Substitutions in a helical minibinder against a tautomerase family protein

The target is a tautomerase family protein from Pseudomonadota. Its site combines a helix with neighbouring loops, mixing exposed hydrophobic side chains with acidic ones.

Target sequence: MPLARISVPEHLSQEQVRALADAVHEGLVETCKVPADDRFQLISRFQPSAMILNPTFPDVMRTPDASIVEITFLGGRSDDQKRKLYGYVVEKAVAAGFVPDDIMITLTENSPIDWSLGCGRAYDGHSAQ

Starting binder sequence: QSEEGLSPRERRRRRVLRRVRNAKENIRWILRLARRAKRRADPGLPRIVRALKKLIRLFRRFLRENAALLAQ

This is the structural model for those sequences.
Amino acid sequence: MPLARISVPEHLSQEQVRALADAVHEGLVETCKVPADDRFQLISRFQPSAMILNPTFPDVMRTPDASIVEITFLGGRSDDQKRKLYGYVVEKAVAAGFVPDDIMITLTENSPIDWSLGCGRAYDGHSAQ
Amino acid sequence: QSEEGLSPRERRRRRVLRRVRNAKENIRWILRLARRAKRRADPGLPRIVRALKKLIRLFRRFLRENAALLAQ
Repeated sequence: MPLARISVPEHLSQEQVRALADAVHEGLVETCKVPADDRFQLISRFQPSAMILNPTFPDVMRTPDASIVEITFLGGRSDDQKRKLYGYVVEKAVAAGFVPDDIMITLTENSPIDWSLGCGRAYDGHSAQ
Repeated sequence: QSEEGLSPRERRRRRVLRRVRNAKENIRWILRLARRAKRRADPGLPRIVRALKKLIRLFRRFLRENAALLAQ
């Protein structure tokens, strides 16, 4: 059930953007125990004036291809799972032509009560209707 | 962070050196990915090489822009 928001500069090719989106989902599946069918993604393309990213913080060298991956998912993943997620996504992104410093990832963890996946019901995993 | 007491120029030089180190680590890492892709005949190899060339160009530009600080 992770929700990913993927923000990219508008000049990136459709192929490269799709490769990044695939890397994010595959990374969640392979490193964070997300079921393969649990894919929820929003992809936004930004004109240059609408995407303002510090080029060097903390000690990196970003290019105009720099992109942001925001993931909201249920808590409970370990620090090691999160580190592996970052490494997986970046490795696949480099295979698609990104520079490693161009992929910024942030995670927000929450609880089942913070999700309503439809019908106005809070997510509770297995409880009856 | 033992940067207390450093001049502004000395603080800038330390930041530049950290960025040089990060760029070198990225280059080594992409080189490992490229070597692995070559051994496996991975069809993604050309894109990895493109990423490497882009990073090298960016790094050379950075070194030129900071040559005075790096010469100390």

The 72-residue binder lay across this site with two helices. All structures and binding changes here were computed, not measured. Each variant was compared with its parent, the best design at that point.

The first variant was N26V+I30F+L55V. Binder Asn26 had hydrogen-bonded to target Asp101 and touched Pro100, Ile30 had rested on target Val94 and Pro100, and Leu55 had grazed target Val99. Predicted binding went sharply downward. No reliable complex emerged, so contacts could not explain the drop.

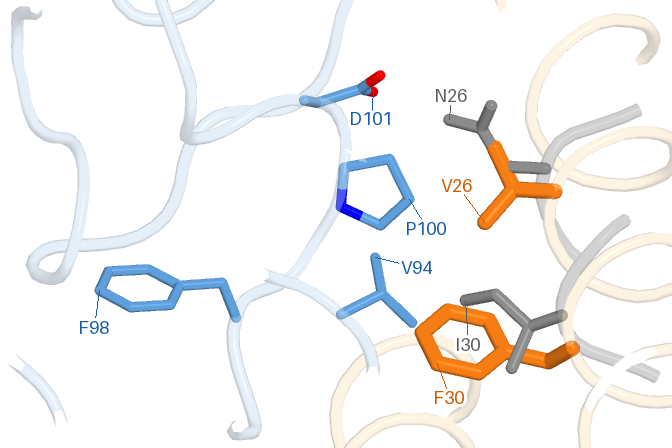
I30F and N26V, with old side chains in gray, new ones in orange, and target Val94, Pro100 and Asp101 in blue. Only one of the repeated predictions is pictured each time, with dashes for its possible hydrogen bonds; only those that persist from model to model count as bonds in the text.

F59Q replaced a phenylalanine that only brushed target Met61. The model suggested that it did not affect recognition of the target. Glutamine brushed the same residue, consistent with a peripheral position.

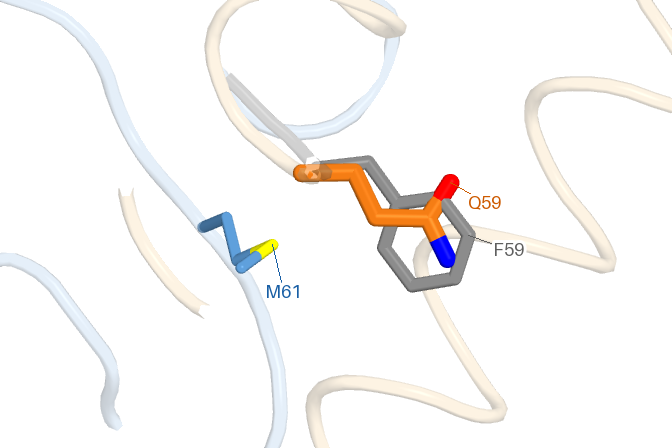
F59Q beside target Met61.

R19F+L33Y replaced an arginine that hydrogen-bonded to target Thr56 and lay against Asp59, and a leucine that covered target Glu91 and Val94. The predicted effect was to weaken binding. The binder could not be placed with confidence, leaving the cause open.

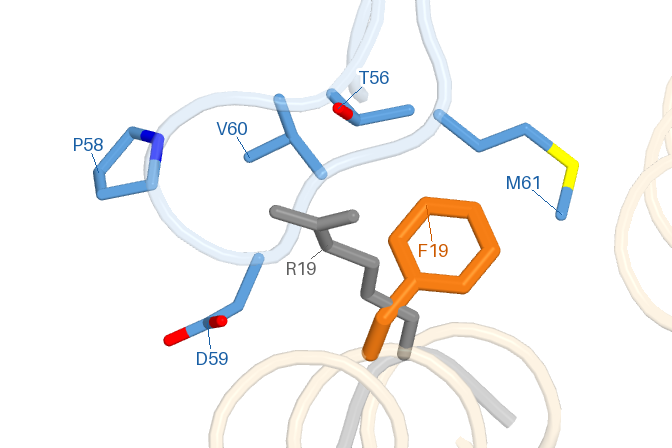
R19F with target Thr56, Asp59 and Met61.

K54E+L58P+F62Y altered the second helix, where Lys54 formed a salt bridge with target Asp65, and Leu58 and Phe62 leaned on target Met61. The computed verdict was impairment. There was no dependable pose, though an acid facing Asp65 and a proline within a helix were both plausible liabilities.

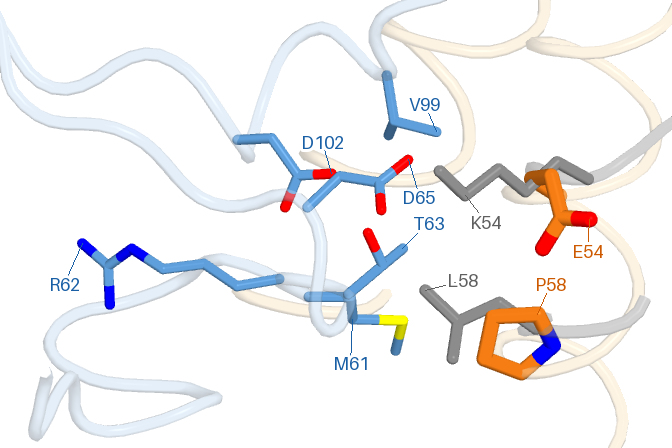
K54E and L58P with target Met61, Thr63, Asp65 and Val99.

L55Y changed the leucine that scarcely reached target Val99. The target was predicted to be held more tightly, and this variant became the parent. Tyrosine lay against target Met61, Val99, Pro100 and Asp101 and hydrogen-bonded to Asp101, while binder Asn22 lost its own bond to that residue. The ring probably filled underused hydrophobic space while bringing a hydroxyl to the acid at its edge.

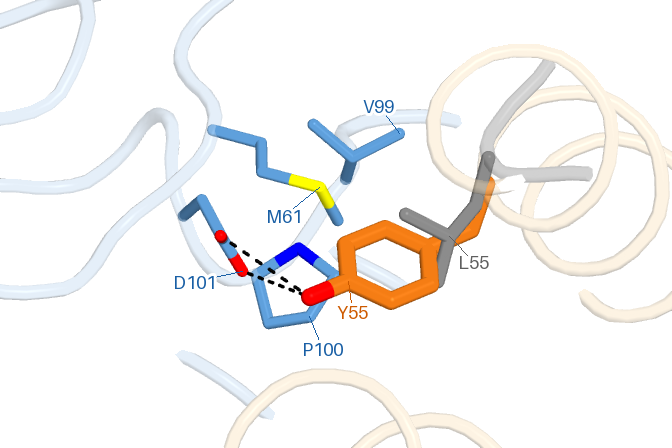
L55Y with target Met61, Val99, Pro100 and Asp101.

L33V+R47F shortened the leucine on target Glu91 and Val94, and replaced an arginine that paired with target Glu15 and touched Ala95 and Ala96. Predicted binding moved downward. Binder Val33 reached only Glu91 and Phe47 only Ala96, although binder Ile48 gained contact with Val94. Either the reduced packing or the missing salt bridge could have been responsible.

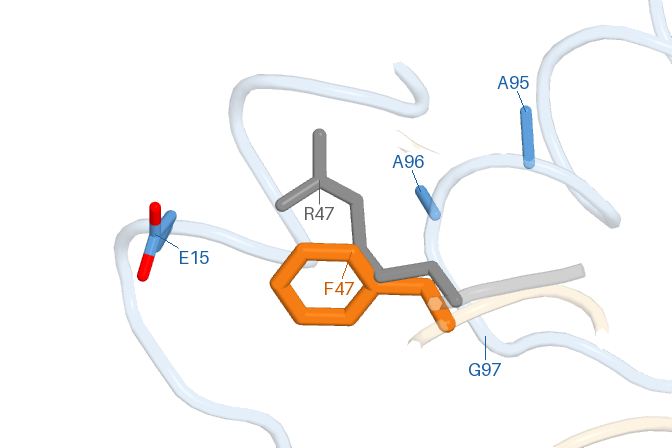
R47F with target Glu15, Ala95 and Ala96.

R19I removed an arginine that, in this parent, hydrogen-bonded to target Thr56 and the Pro58 backbone and formed a salt bridge with Asp59. The model suggested greatly enhanced recognition, and the substitution was carried forward. Isoleucine kept the packing against Thr56 and Asp59 and added target Met61, while binder Arg15 took up hydrogen bonds to Thr56. The likely benefit was new hydrophobic contact, with a neighbour one turn away serving the loop's polar groups.

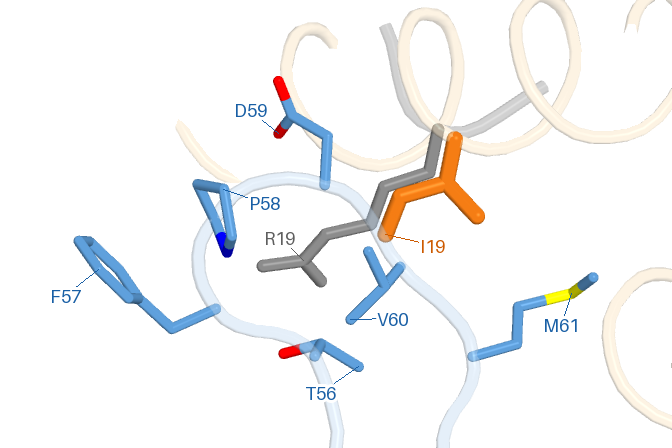
R19I beside the target loop from Thr56 to Met61.

R36V+Y55F replaced the arginine paired with target Glu91 and removed the tyrosine hydroxyl bonded to target Asp101. The computed effect was to weaken binding severely. Binder Val36 made no stable contact, Phe55 kept target Met61 and Val99 but lost Pro100 and Asp101, and binder Leu58 came off target Thr63. Two polar links had gone together, so their costs could not be separated.

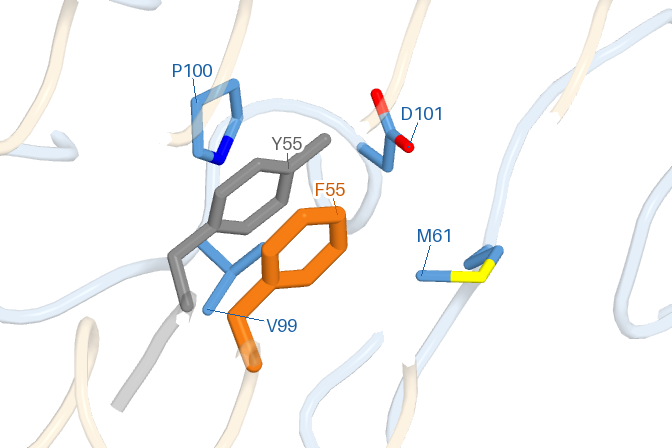
Y55F with target Met61, Val99, Pro100 and Asp101.

R47K exchanged the arginine that paired with target Glu15 and rested on Ala96. The predicted verdict was essentially no change, and the parent stayed. Lysine made both contacts, apparently serving equally well.

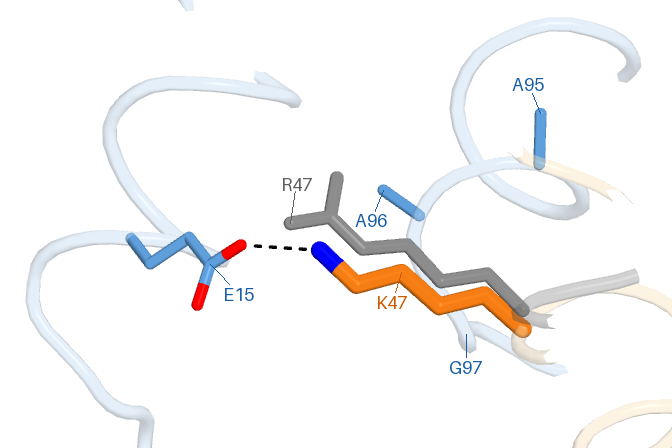
R47K with target Glu15 and Ala96.

R15K+R47K repeated that exchange and also replaced binder Arg15, which hydrogen-bonded to the target's Thr56 side chain and the backbone of Thr56 and Pro58. The modelled target was held more tightly, and both substitutions entered the parent. Lys15 kept the backbone bonds, gave up the side-chain bond and gained a salt bridge with target Asp59. Since R47K alone had been neutral, the gain probably came from position 15, where lysine may have fitted the acidic loop better.

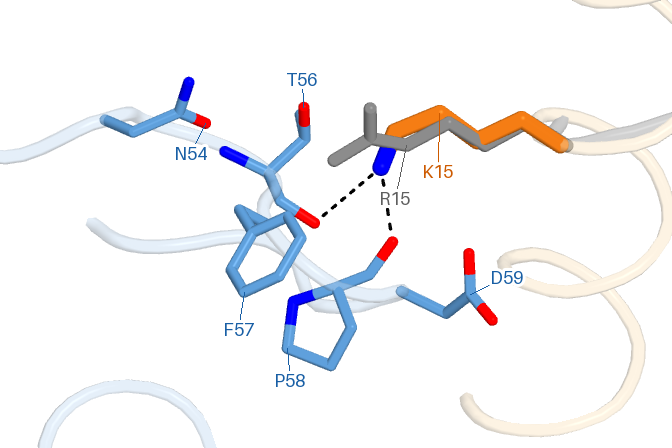
R15K with target Thr56, Pro58 and Asp59.

L33Y, now alone, replaced the leucine on target Glu91 and Val94. Predicted binding stayed about level. Tyrosine added contact with target Ala95 and a hydrogen bond to the Glu91 backbone, but binder Ile30 lost Val94, perhaps cancelling the gain. This cast suspicion on the phenylalanine in R19F+L33Y, although the parent had since changed.

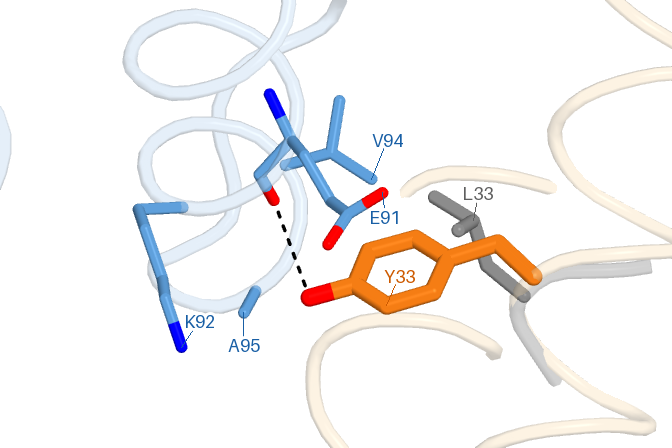
L33Y with target Glu91, Val94 and Ala95.

K47L removed the charge from a residue that paired with target Glu15 and touched Ala96. The model suggested that recognition was unaffected. Leucine retained only Ala96, implying that the salt bridge added little, as is common for ion pairs exposed to water.

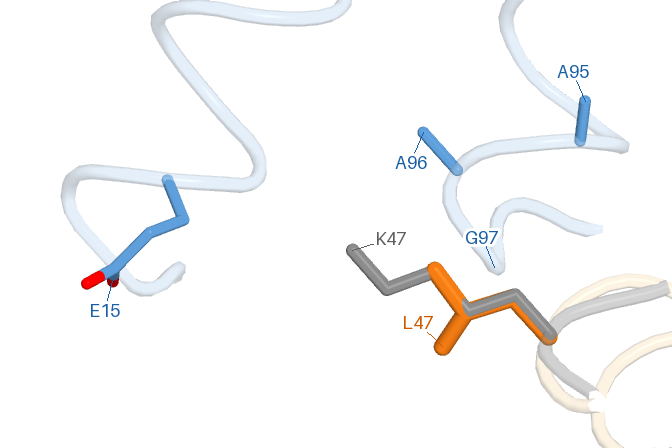
K47L with target Glu15 and Ala96.

K47H put histidine in place of the same lysine beside target Glu15 and Ala96. Its computed effect was to leave binding much as it was. Histidine likewise touched only Ala96. This tolerance made the shorter Val33 a likelier cause of the L33V+R47F result, without excluding a poor fit for phenylalanine.

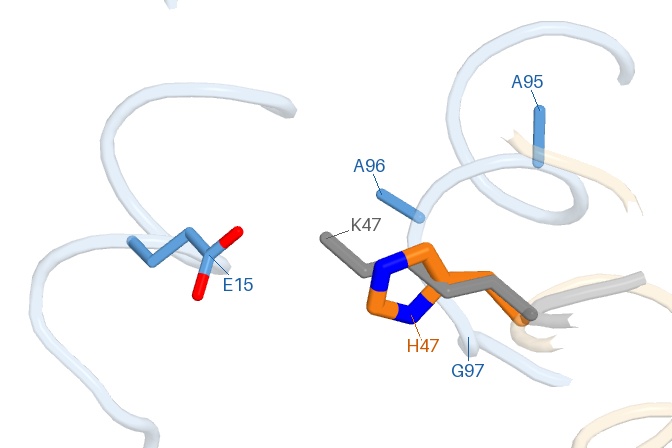
K47H with target Glu15 and Ala96.

W29F reduced the large ring that spanned target Val90, Glu91, Val94 and Pro100. The predicted verdict was no real change. Phenylalanine lost Val94 but kept the others, so a smaller aromatic ring seemed sufficient for this patch.

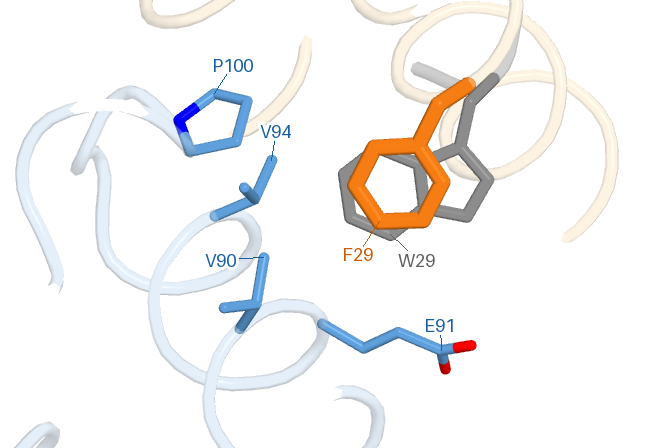
W29F with target Val90, Glu91, Val94 and Pro100.

R36K+F59R changed the arginine paired with target Glu91 and the phenylalanine that by now rested on target Met61. The target was predicted to be held about equally tightly. Both new side chains only skimmed those partners, and binder Asn26 lost its hydrogen bond to target Asp101. None of these contacts seemed essential, which pointed to the missing tyrosine hydroxyl as the likelier cost in R36V+Y55F.

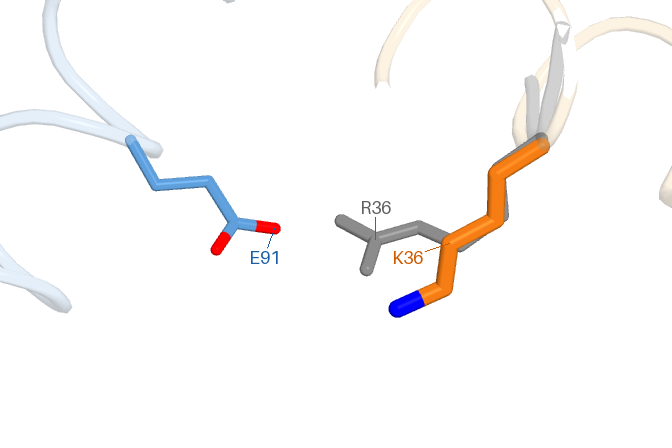
R36K beside target Glu91.

I19V+G44S+L58V involved both helices. Binder Ile19 had touched target Thr56, Asp59 and Met61, Gly44 had hardly reached target Ala95, and Leu58 had lain on target Met61 and Thr63. Predicted binding moved upward, and all three substitutions were kept. Val19 retained Asp59 and Met61, Ser44 settled against Ala95, and Val58 kept both partners. Elsewhere, binder Lys15 gained a hydrogen bond to Thr56, while binder Ile48 and Lys54 gained packing against target Val94 and Thr63, respectively. The smaller side chains may have let the helices seat more closely, but no substitution could be credited alone.

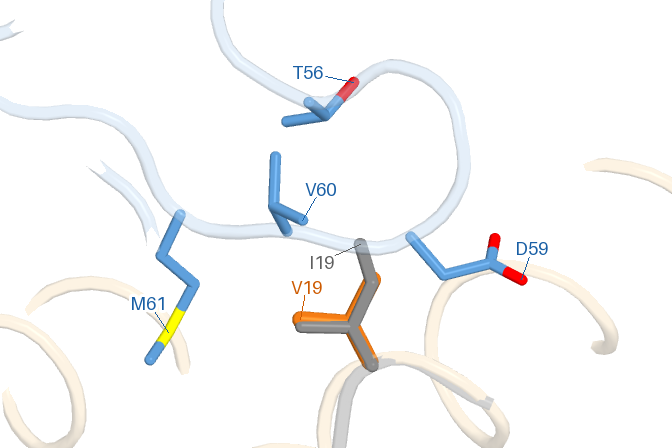
I19V with target Thr56, Asp59 and Met61.

R18K+L33R+K47Q replaced the arginine paired with target Asp59, the leucine on target Glu91 and Val94, and the lysine paired with target Glu15. The model suggested severely hindered recognition. Binder Lys18 and Gln47 kept their packing but made no salt bridges, Arg33 traded its packing for a salt bridge with Glu91, and binder Lys15 lost its hold on target Thr56. Given the tolerance at position 47, the loosened loop contacts or the lost hydrophobic cover at position 33 were the likelier causes.

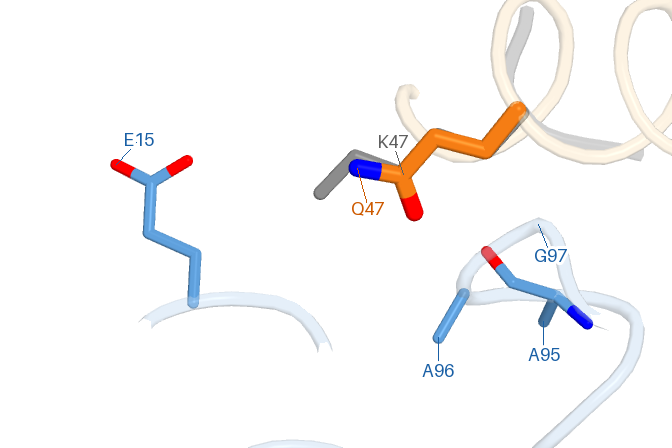
K47Q with target Glu15 and Ala96.

V58F enlarged the valine lying on target Met61 and Thr63. The predicted effect was to leave binding about as it was. Phenylalanine kept Thr63 but left Met61 for target Pro64, apparently an even exchange, and the parent was retained.

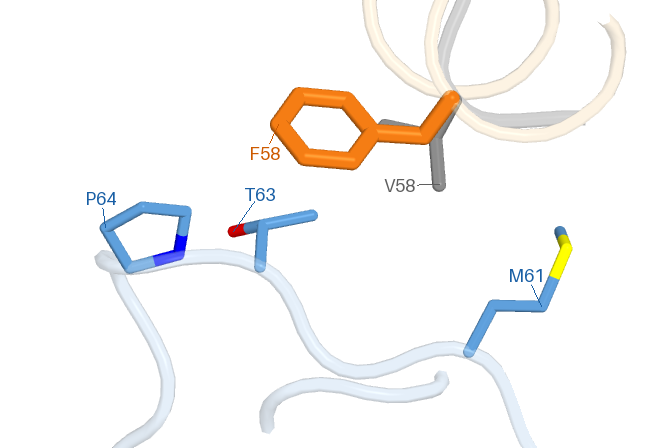
V58F with target Met61, Thr63 and Pro64.

The best design overall carried R15K+R19V+G44S+R47K+L55Y+L58V. Its predicted binding was far better than that of the start, and its interface was modelled with confidence.

Final binder sequence: QSEEGLSPRERRRRKVLRVVRNAKENIRWILRLARRAKRRADPSLPKIVRALKKYIRVFRRFLRENAALLAQ

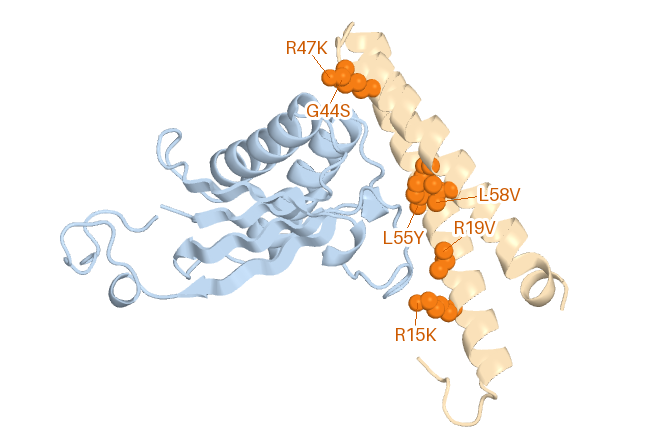
The whole final complex, with the target in pale blue, the binder in pale orange and side chains that differ from the start as orange spheres.

Against this target, the predictions most clearly favored two features. One was tyrosine at binder position 55, packed among target Met61, Val99 and Pro100 and hydrogen-bonded to Asp101. The other was a branched aliphatic residue, isoleucine or valine, at position 19 against target Met61. Beside these, the favored design held the target loop from Thr56 to Asp59 with Lys15 and Arg18, and paired Lys54 with target Asp65. It covered the target's Val94 and Pro100 patch with hydrophobic residues at positions 29, 30 and 33, where phenylalanine also served at 29 and tyrosine at 33. Binder Ser44 and Val58 were supported only as part of a group.

Binder position 47 accepted charged and uncharged residues, and position 59 accepted polar ones, so neither offered much predicted gain. The warnings all came from combined substitutions and were therefore less certain. With that caveat, the predictions argued against removing the hydroxyl at 55, placing phenylalanine at 19, using valine or arginine at 33, combining Val26 with Phe30 and Val55, loosening the basic residues' hold on the acidic loop, and putting an acid at 54 or a proline within the second helix.